Changing a nanobody against a peptidyl-prolyl cis-trans isomerase

Target, peptidyl-prolyl cis-trans isomerase: MTITENSAVSFHYRLTDDQGQEIDSSAGQDPLAYLHGAGNIIPGLEKALEGKSAGDQMIVEVSAEEGYGPVQAELIQEVPRSSFQGVESIEVGMQFEAQTGQGGAVPVTVTLVTDETVTVDGNHPLAGKDLNFDVTIADVREATAEELEHGHIHGPGGHNH

Starting nanobody (both chains numbered sequentially, with no antibody scheme): QVQLQESGGGLVQAGGSLRLSCTTSGFTFSIFPLSWFRQAPGEEREFVGAIRGYPGKIDYADSVEGRFTISRDNAKNTFYLQMNSLKTEDTAVYYCARGHPIMKYPGVESSYNVWGQGTQVTVSS

This is the structural model for those sequences.
Amino acid sequence: MTITENSAVSFHYRLTDDQGQEIDSSAGQDPLAYLHGAGNIIPGLEKALEGKSAGDQMIVEVSAEEGYGPVQAELIQEVPRSSFQGVESIEVGMQFEAQTGQGGAVPVTVTLVTDETVTVDGNHPLAGKDLNFDVTIADVREATAEELEHGHIHGPGGHNH
Amino acid sequence: QVQLQESGGGLVQAGGSLRLSCTTSGFTFSIFPLSWFRQAPGEEREFVGAIRGYPGKIDYADSVEGRFTISRDNAKNTFYLQMNSLKTEDTAVYYCARGHPIMKYPGVESSYNVWGQGTQVTVSS
Repeated sequence: MTITENSAVSFHYRLTDDQGQEIDSSAGQDPLAYLHGAGNIIPGLEKALEGKSAGDQMIVEVSAEEGYGPVQAELIQEVPRSSFQGVESIEVGMQFEAQTGQGGAVPVTVTLVTDETVTVDGNHPLAGKDLNFDVTIADVREATAEELEHGHIHGPGGHNH
Repeated sequence: QVQLQESGGGLVQAGGSLRLSCTTSGFTFSIFPLSWFRQAPGEEREFVGAIRGYPGKIDYADSVEGRFTISRDNAKNTFYLQMNSLKTEDTAVYYCARGHPIMKYPGVESSYNVWGQGTQVTVSS
């Protein structure tokens, strides 16, 4: 059975950057399961898995543009340290909600702290990165009518209905 | 090895509050989408809220918006759910879940394959 629209697909992967540094892996975990054709995974990877079968192995290269997009400089802001009144300690890696001018809340991560300023970054951690995947297809089946109706599949450890 | 462990569940009267914690280990906490789900007896697992990857956003289910708040502490590798103004309808097992970086829309249950064992929340009238 080959991967087409409405396939329920599971696969193992090892994700690395362009220097071979591991970012994530499914090793030691259940395989990643998704409904093919539903936009559940990044488009560059979904496209590369079309037509593959269980047991297939491949290397997939995904550009930043087909991954998490380029770094958006407007999401990186330097703010006065006084803006953090009531916070006893501000450290790199802390995450706060930032209010946008449009009334939404977005997560921002502290990337630099000085005596006078704090730099916060609203970009996804993988923005601007070209990604490399080493993929092994674990299983391919037709999605059930219930899975298609809900737009997702039940994972390998999911419940029967 | 990757692990998620929920705690902080219990019995609470309607109108009360609880804070759930999800302690994590075995992965770089800051790069992963994280979500809370819940499951009442005889029902499907239901989305509660998430820190989404792309676009970056904190989302809540309509049923909990304004009452529940997600937060996290990267120094402690801990993800929180603050539940206020609890209702009997909030009675469920609450699960912490970790998605993968490649899941661009992590509000979908199938985007998560690492789950905690769950913690019971019971809201009495």

All structures and binding effects here were predicted by a model, so experiments might show something different.

1. The nanobody change Y105F was predicted to be neutral. In CDR3, the tyrosine had only grazed target G39, and the phenylalanine made similarly light contact with target N40. The hydroxyl that distinguishes the two rings apparently contributed little in this setting. The starting design remained the reference, the design on which the next round was built and against which it was judged.

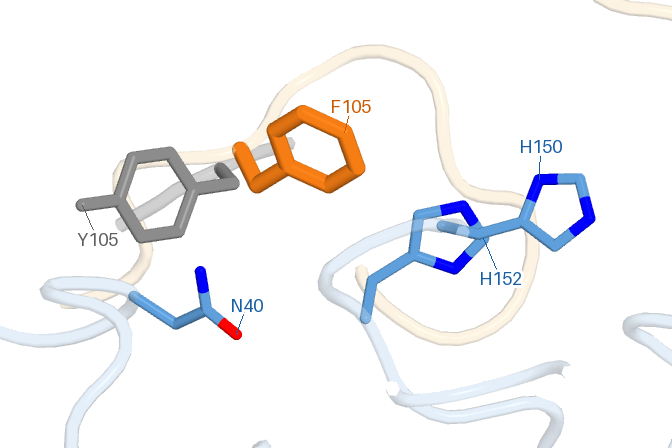
Y105F beside target N40, H150 and H152, with the old binder laid onto the new pose, the old side chain gray, the new one orange and target residues blue. Throughout, dashed lines are the polar contacts of just the one model drawn; the discussion ignores those that don't recur across predictions.

2. With G53S in CDR2 and I102L in CDR3, predicted affinity fell. Binder G53 had merely brushed target H124, whereas I102 had nestled against target F11, L32, I42 and F133, its backbone hydrogen-bonded to I42 and Y68. The variant could not be placed reliably. Leucine branches differently from isoleucine and may have fitted this hydrophobic pocket less well, although the serine could also have been responsible. Neither was kept.

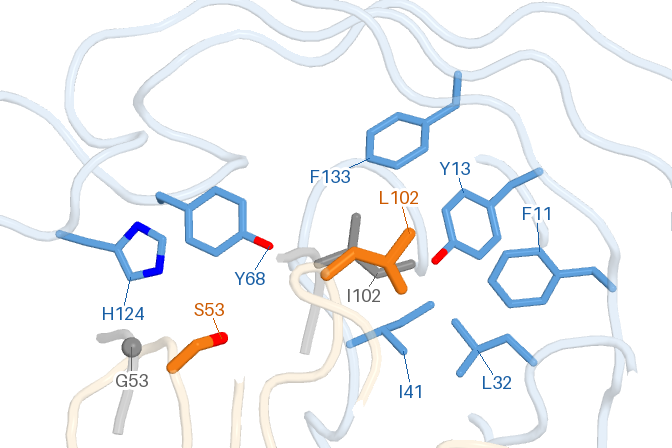
I102L and G53S, with target residues including F11, L32, Y68, H124 and F133.

3. S110E, in CDR3, was predicted to be beneficial. The serine had scarcely reached target H152 and I153, while the longer glutamate lay against target H154 and G155. Extra reach probably helped, and an acidic group may suit this histidine-rich stretch, though no salt bridge was modelled. This variant became the reference.

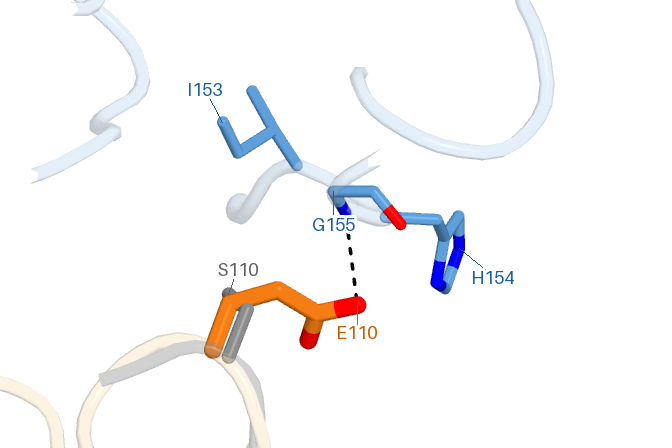
S110E near target I153, H154 and G155, with the old binder laid onto the new pose.

4. Predicted affinity fell sharply with P101R. This CDR3 proline had rested against target D24 and made a backbone hydrogen bond to target Y68. No dependable pose emerged for the arginine variant. A positive charge near an aspartate can look attractive, but a long, flexible side chain may have been hard to accommodate in place of the compact ring. The reference stood.

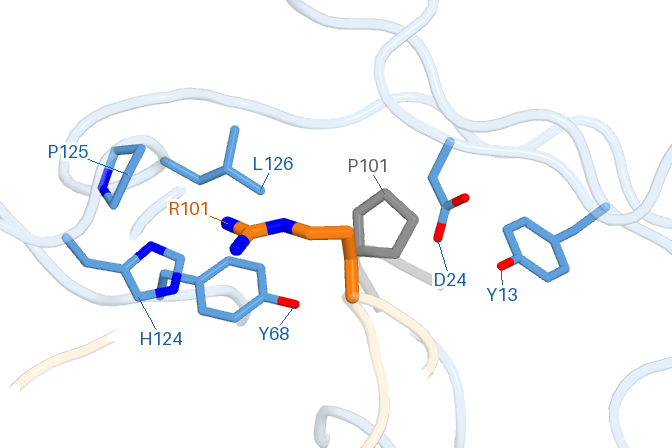
P101R among target Y13, D24, Y68, H124, P125 and L126.

5. The combination of I31D in CDR1 with R98L, Y105I and N113D in CDR3 was far inferior by the score. In the reference, binder I31 had contacted target I23, P125 and L126, and binder Y105 had leaned on target N40. Binder N113 had hydrogen-bonded to target Q29, which binder R98 touched lightly. The new contacts were uncertain. Placing a charge against the nonpolar patch around position 31 was one plausible cost, but the four effects could not be separated, and the set was dropped.

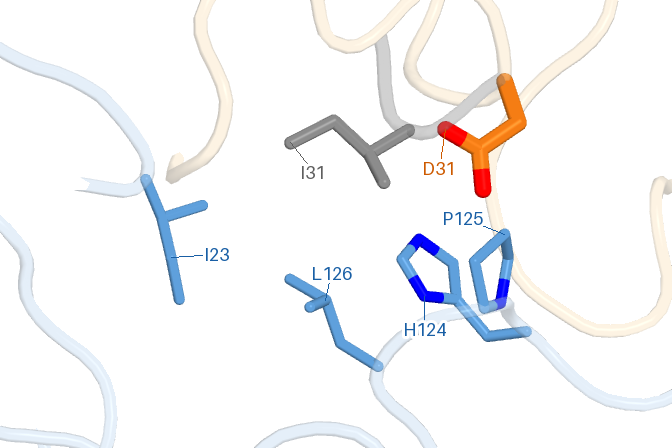
I31D near target I23, H124, P125 and L126, with the variant laid onto the earlier design's pose.

6. P101Q was predicted to be deleterious. The glutamine preserved the proline's contacts, added hydrogen bonds to target D24 and Y68, and pressed against target Y68 and L126. Elsewhere, binder E110 lost its packing against target H154. That loss, or the loss of proline's rigidity, may have outweighed the local gains, a reminder that added contacts need not improve a design. Proline stayed in the reference.

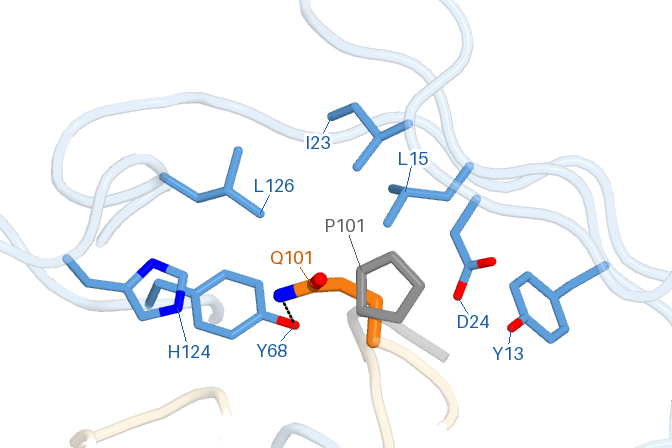
P101Q with target residues including D24, Y68 and L126.

7. Together, S30V, R52M, I102L and M103S made predicted affinity fall steeply. In CDR1, V30 gained packing against target Q95 and P125, but M52 in CDR2 had no stable partner. In CDR3, L102 retained only target I42 and F133 and lost the backbone hydrogen bonds, while S103 gave up methionine's contacts with target L32 and Y34. The pose shifted, rearranging the CDR2 contacts. A weakened hydrophobic anchor in CDR3 seemed a likely contributor, and none of the changes was retained.

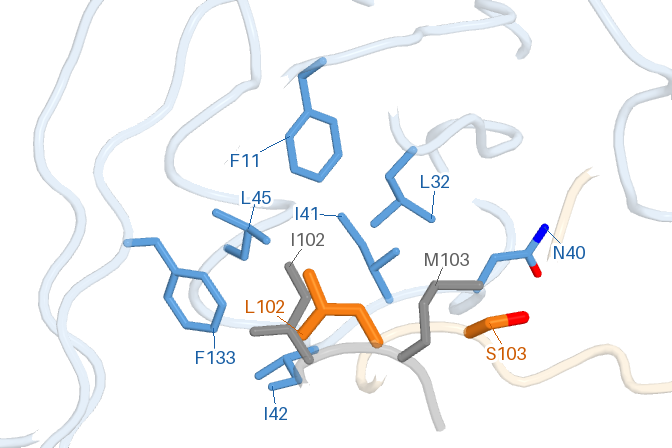
I102L and M103S with target residues including F11, L32, I42 and F133.

8. The pair Y54S and I102V was predicted to be strongly deleterious. Binder Y54, in CDR2, had lain against target P43 and Y68, and binder I102 had occupied the hydrophobic pocket. The model found no convincing placement for the variant. Both changes made a packing side chain smaller, so either or both could have left a gap at the interface. The reference was unchanged.

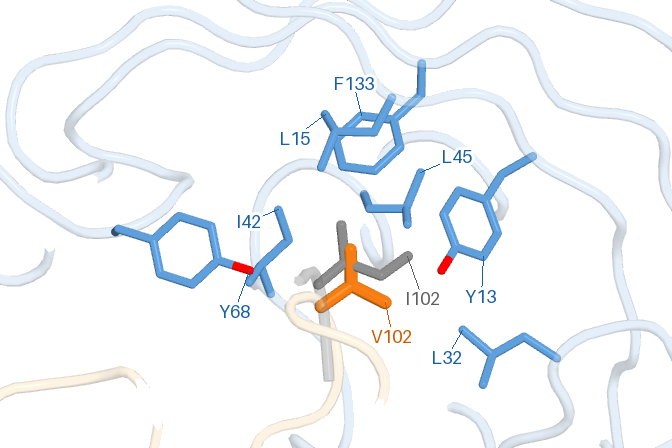
I102V with target residues including L32, I42, Y68 and F133.

9. On its own, I31M was far inferior by the score. The isoleucine had fitted against target I23, P125 and L126, and the methionine variant had no trustworthy pose to compare. Since both residues are nonpolar, hydrophobicity alone seemed insufficient here, and the patch may prefer a shorter, branched shape. The change was discarded.

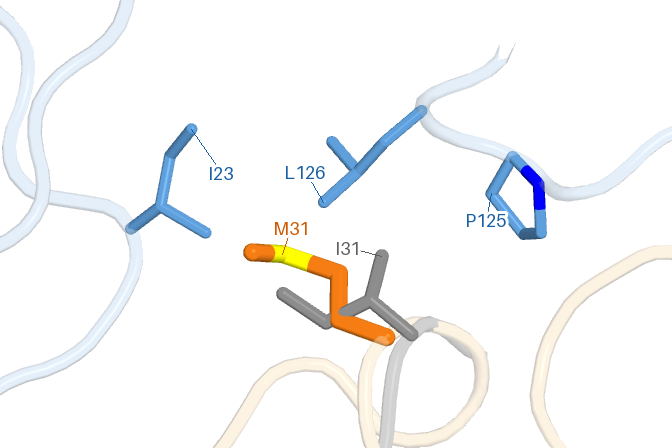
I31M near target I23, P125 and L126, with the variant laid onto the earlier design's pose.

10. With G53T and H100R, predicted affinity rose. Binder T53, like the glycine, only brushed target H124. In CDR3, R100 kept the histidine's hydrogen bond to target Y13 and its contact with L32, adding packing against Y13 and a hydrogen bond to target Q29. Arginine's length and multiple hydrogen-bond donors offered a plausible explanation, although it was not tested alone. Both changes entered the reference.

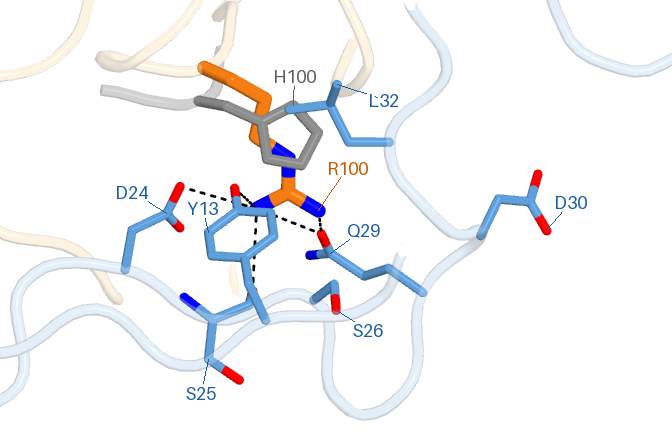
H100R with target residues including Y13, Q29 and L32.

11. A variant carrying I31L, K57S, P101H and Y105F was superior by the score. Binder L31 still met target P125 and L126 but exchanged I23 for D24, to which binder H101 now hydrogen-bonded. S57 in CDR2 and F105 in CDR3 made only glancing contacts. The pose shifted: binder V2 and G26 engaged target Q29, and binder T28 hydrogen-bonded to the backbone of target I23, while binder F32 and R100 lost packing. The gain may have come from this overall rearrangement, and no single change could be credited. All four were carried forward in the new reference.

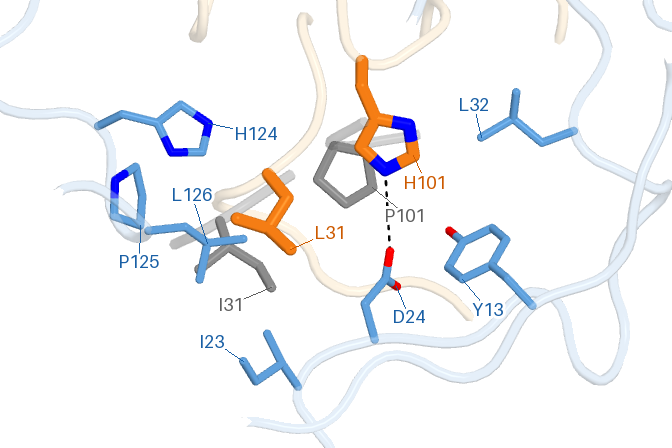
I31L and P101H with target residues including I23, D24, P125 and L126.

12. I58T with H101V was predicted to be highly deleterious. In CDR2, I58 had lain across target E97, A105, V106 and P107, with a backbone-to-backbone hydrogen bond to A105, and binder H101 had bonded to target D24. The variant's binding mode was unresolved. Threonine offers less nonpolar surface and valine's side chain cannot hydrogen-bond, so both sites may have suffered. The pair was rejected.

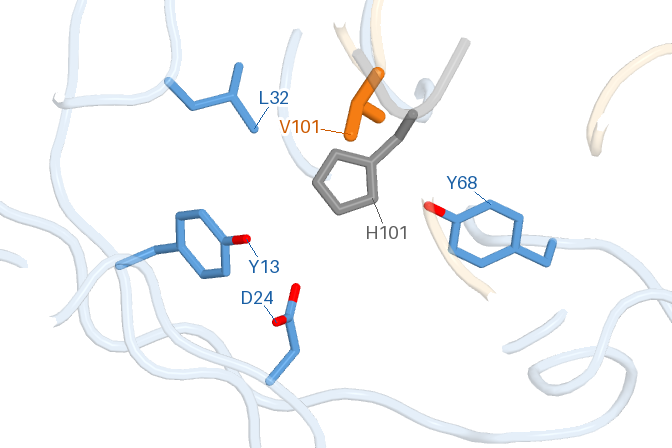
H101V near target Y13, D24, L32 and Y68, with the variant laid onto the earlier design's pose.

13. After S57V and H101W, predicted affinity fell a long way. Binder position 57 remained in light contact with target A105, V106 and P107. The tryptophan hydrogen-bonded to target Y13 and packed among Y13, L32, L45, Y68 and F133, but the bond to target D24 disappeared, as did the packing of binder Y54 against target H124. The bulky ring may have sacrificed a useful polar contact while crowding its neighbours. The reference was retained.

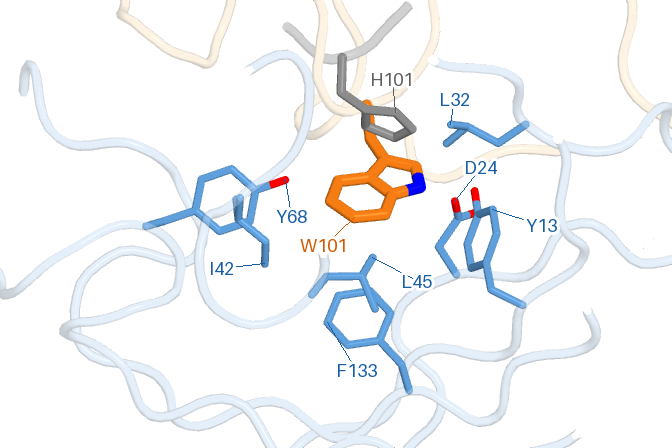
H101W with target residues including Y13, D24, L32, Y68 and F133.

14. The single CDR1 change T28N was predicted to be strongly deleterious. Asparagine preserved the hydrogen bond to the backbone of target I23 and the packing against target D24, but lost threonine's hydrogen bond to D24. This suggested that the precise placement of the small hydroxyl mattered, and that a longer polar group could not substitute for it. Threonine was kept.

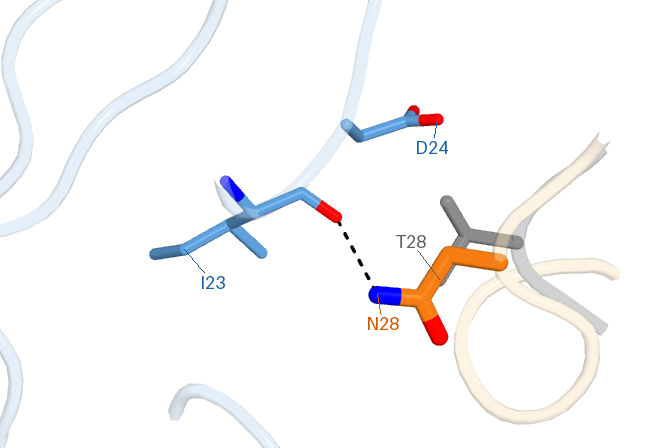
T28N beside target I23 and D24.

15. Combining Y54I and E110L gave a design far inferior by the score. Binder Y54 had rested on target Y68 and H124, and binder E110 on target H154. The new complex was too uncertain to interpret. Removing an aromatic ring from between aromatic partners, or an acid from beside a histidine, could each have been costly. Neither change was adopted.

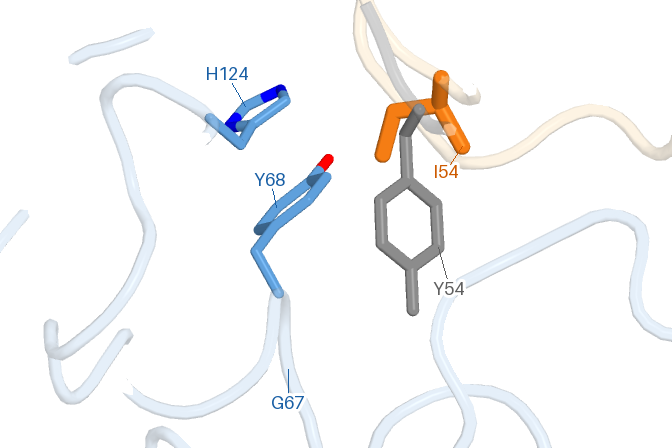
Y54I near target G67, Y68 and H124.

16. The set L31I, F32N, T53Q and Y54R was predicted to be deleterious. Binder I31 and Q53 engaged target H124, binder R54 lay against target I42 and Y68, and binder N32 found no lasting partner. As the pose moved, binder R100 and H101 gained contacts, but binder V2 and G26 lost theirs with target Q29, and binder T28 lost its bond to target I23. Those losses may have outweighed the gains, and the reference stayed as it was.

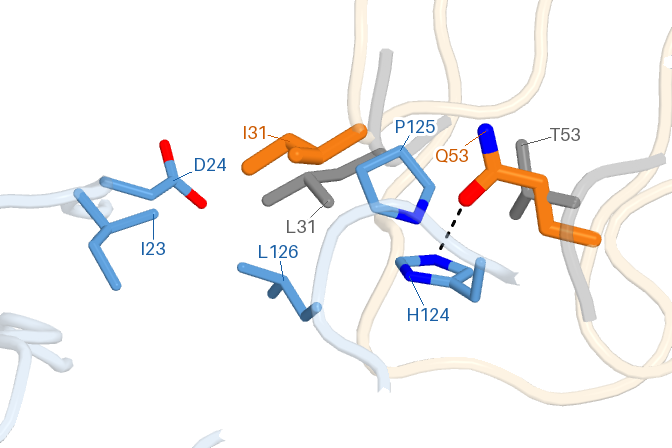
L31I and T53Q with target I23, D24, H124, P125 and L126.

The best design overall was the reference from round 11. It carried I31L, G53T, K57S, H100R, P101H, Y105F and S110E, had a confidently modelled interface, and was far superior to the starting nanobody by the score.

Final sequence: QVQLQESGGGLVQAGGSLRLSCTTSGFTFSLFPLSWFRQAPGEEREFVGAIRTYPGSIDYADSVEGRFTISRDNAKNTFYLQMNSLKTEDTAVYYCARGRHIMKFPGVEESYNVWGQGTQVTVSS

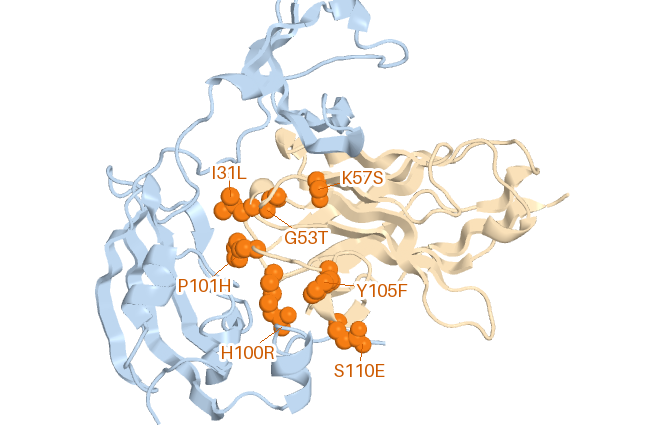
The whole final complex, with the target pale blue, the binder pale orange and the side chains that differ from the start as orange spheres.

For this target, the predictions favored closely fitted nonpolar side chains at a few binder positions. These were a branched leucine or isoleucine at 31 against target P125 and L126, an aromatic Y54 against target Y68 and H124, and I58 across target E97 and A105 to P107. They also included I102, which ended against target N40, I41 and I42. Every variant that replaced binder Y54, I58 or I102 was inferior, though each also carried other changes.

Around those contacts, the predictions favored precisely placed polar groups. Binder T28 and H101 both hydrogen-bonded to target D24, binder G26 and R98 to target Q29, and binder R100 and K104 to the backbone of target A33 and A38, respectively. Glutamate at binder 110, reaching target H154, was the only change shown to be beneficial alone in the predictions. The nanobody's framework residues Y60, R72 and N74 bonded to target E97, Q95 and G93, respectively, but were never varied, while its positions 53, 57 and 105 ended with only light contact.

The predictions argued most directly against methionine at binder 31, asparagine at 28, and arginine or glutamine at 101. Combined changes also cautioned against tryptophan or valine at 101, an acid at 31, and smaller side chains at the nonpolar anchors. Overall, they favored preserving the fit of those anchors and the hydrogen bonds around target D24 over simply adding bulk or contacts.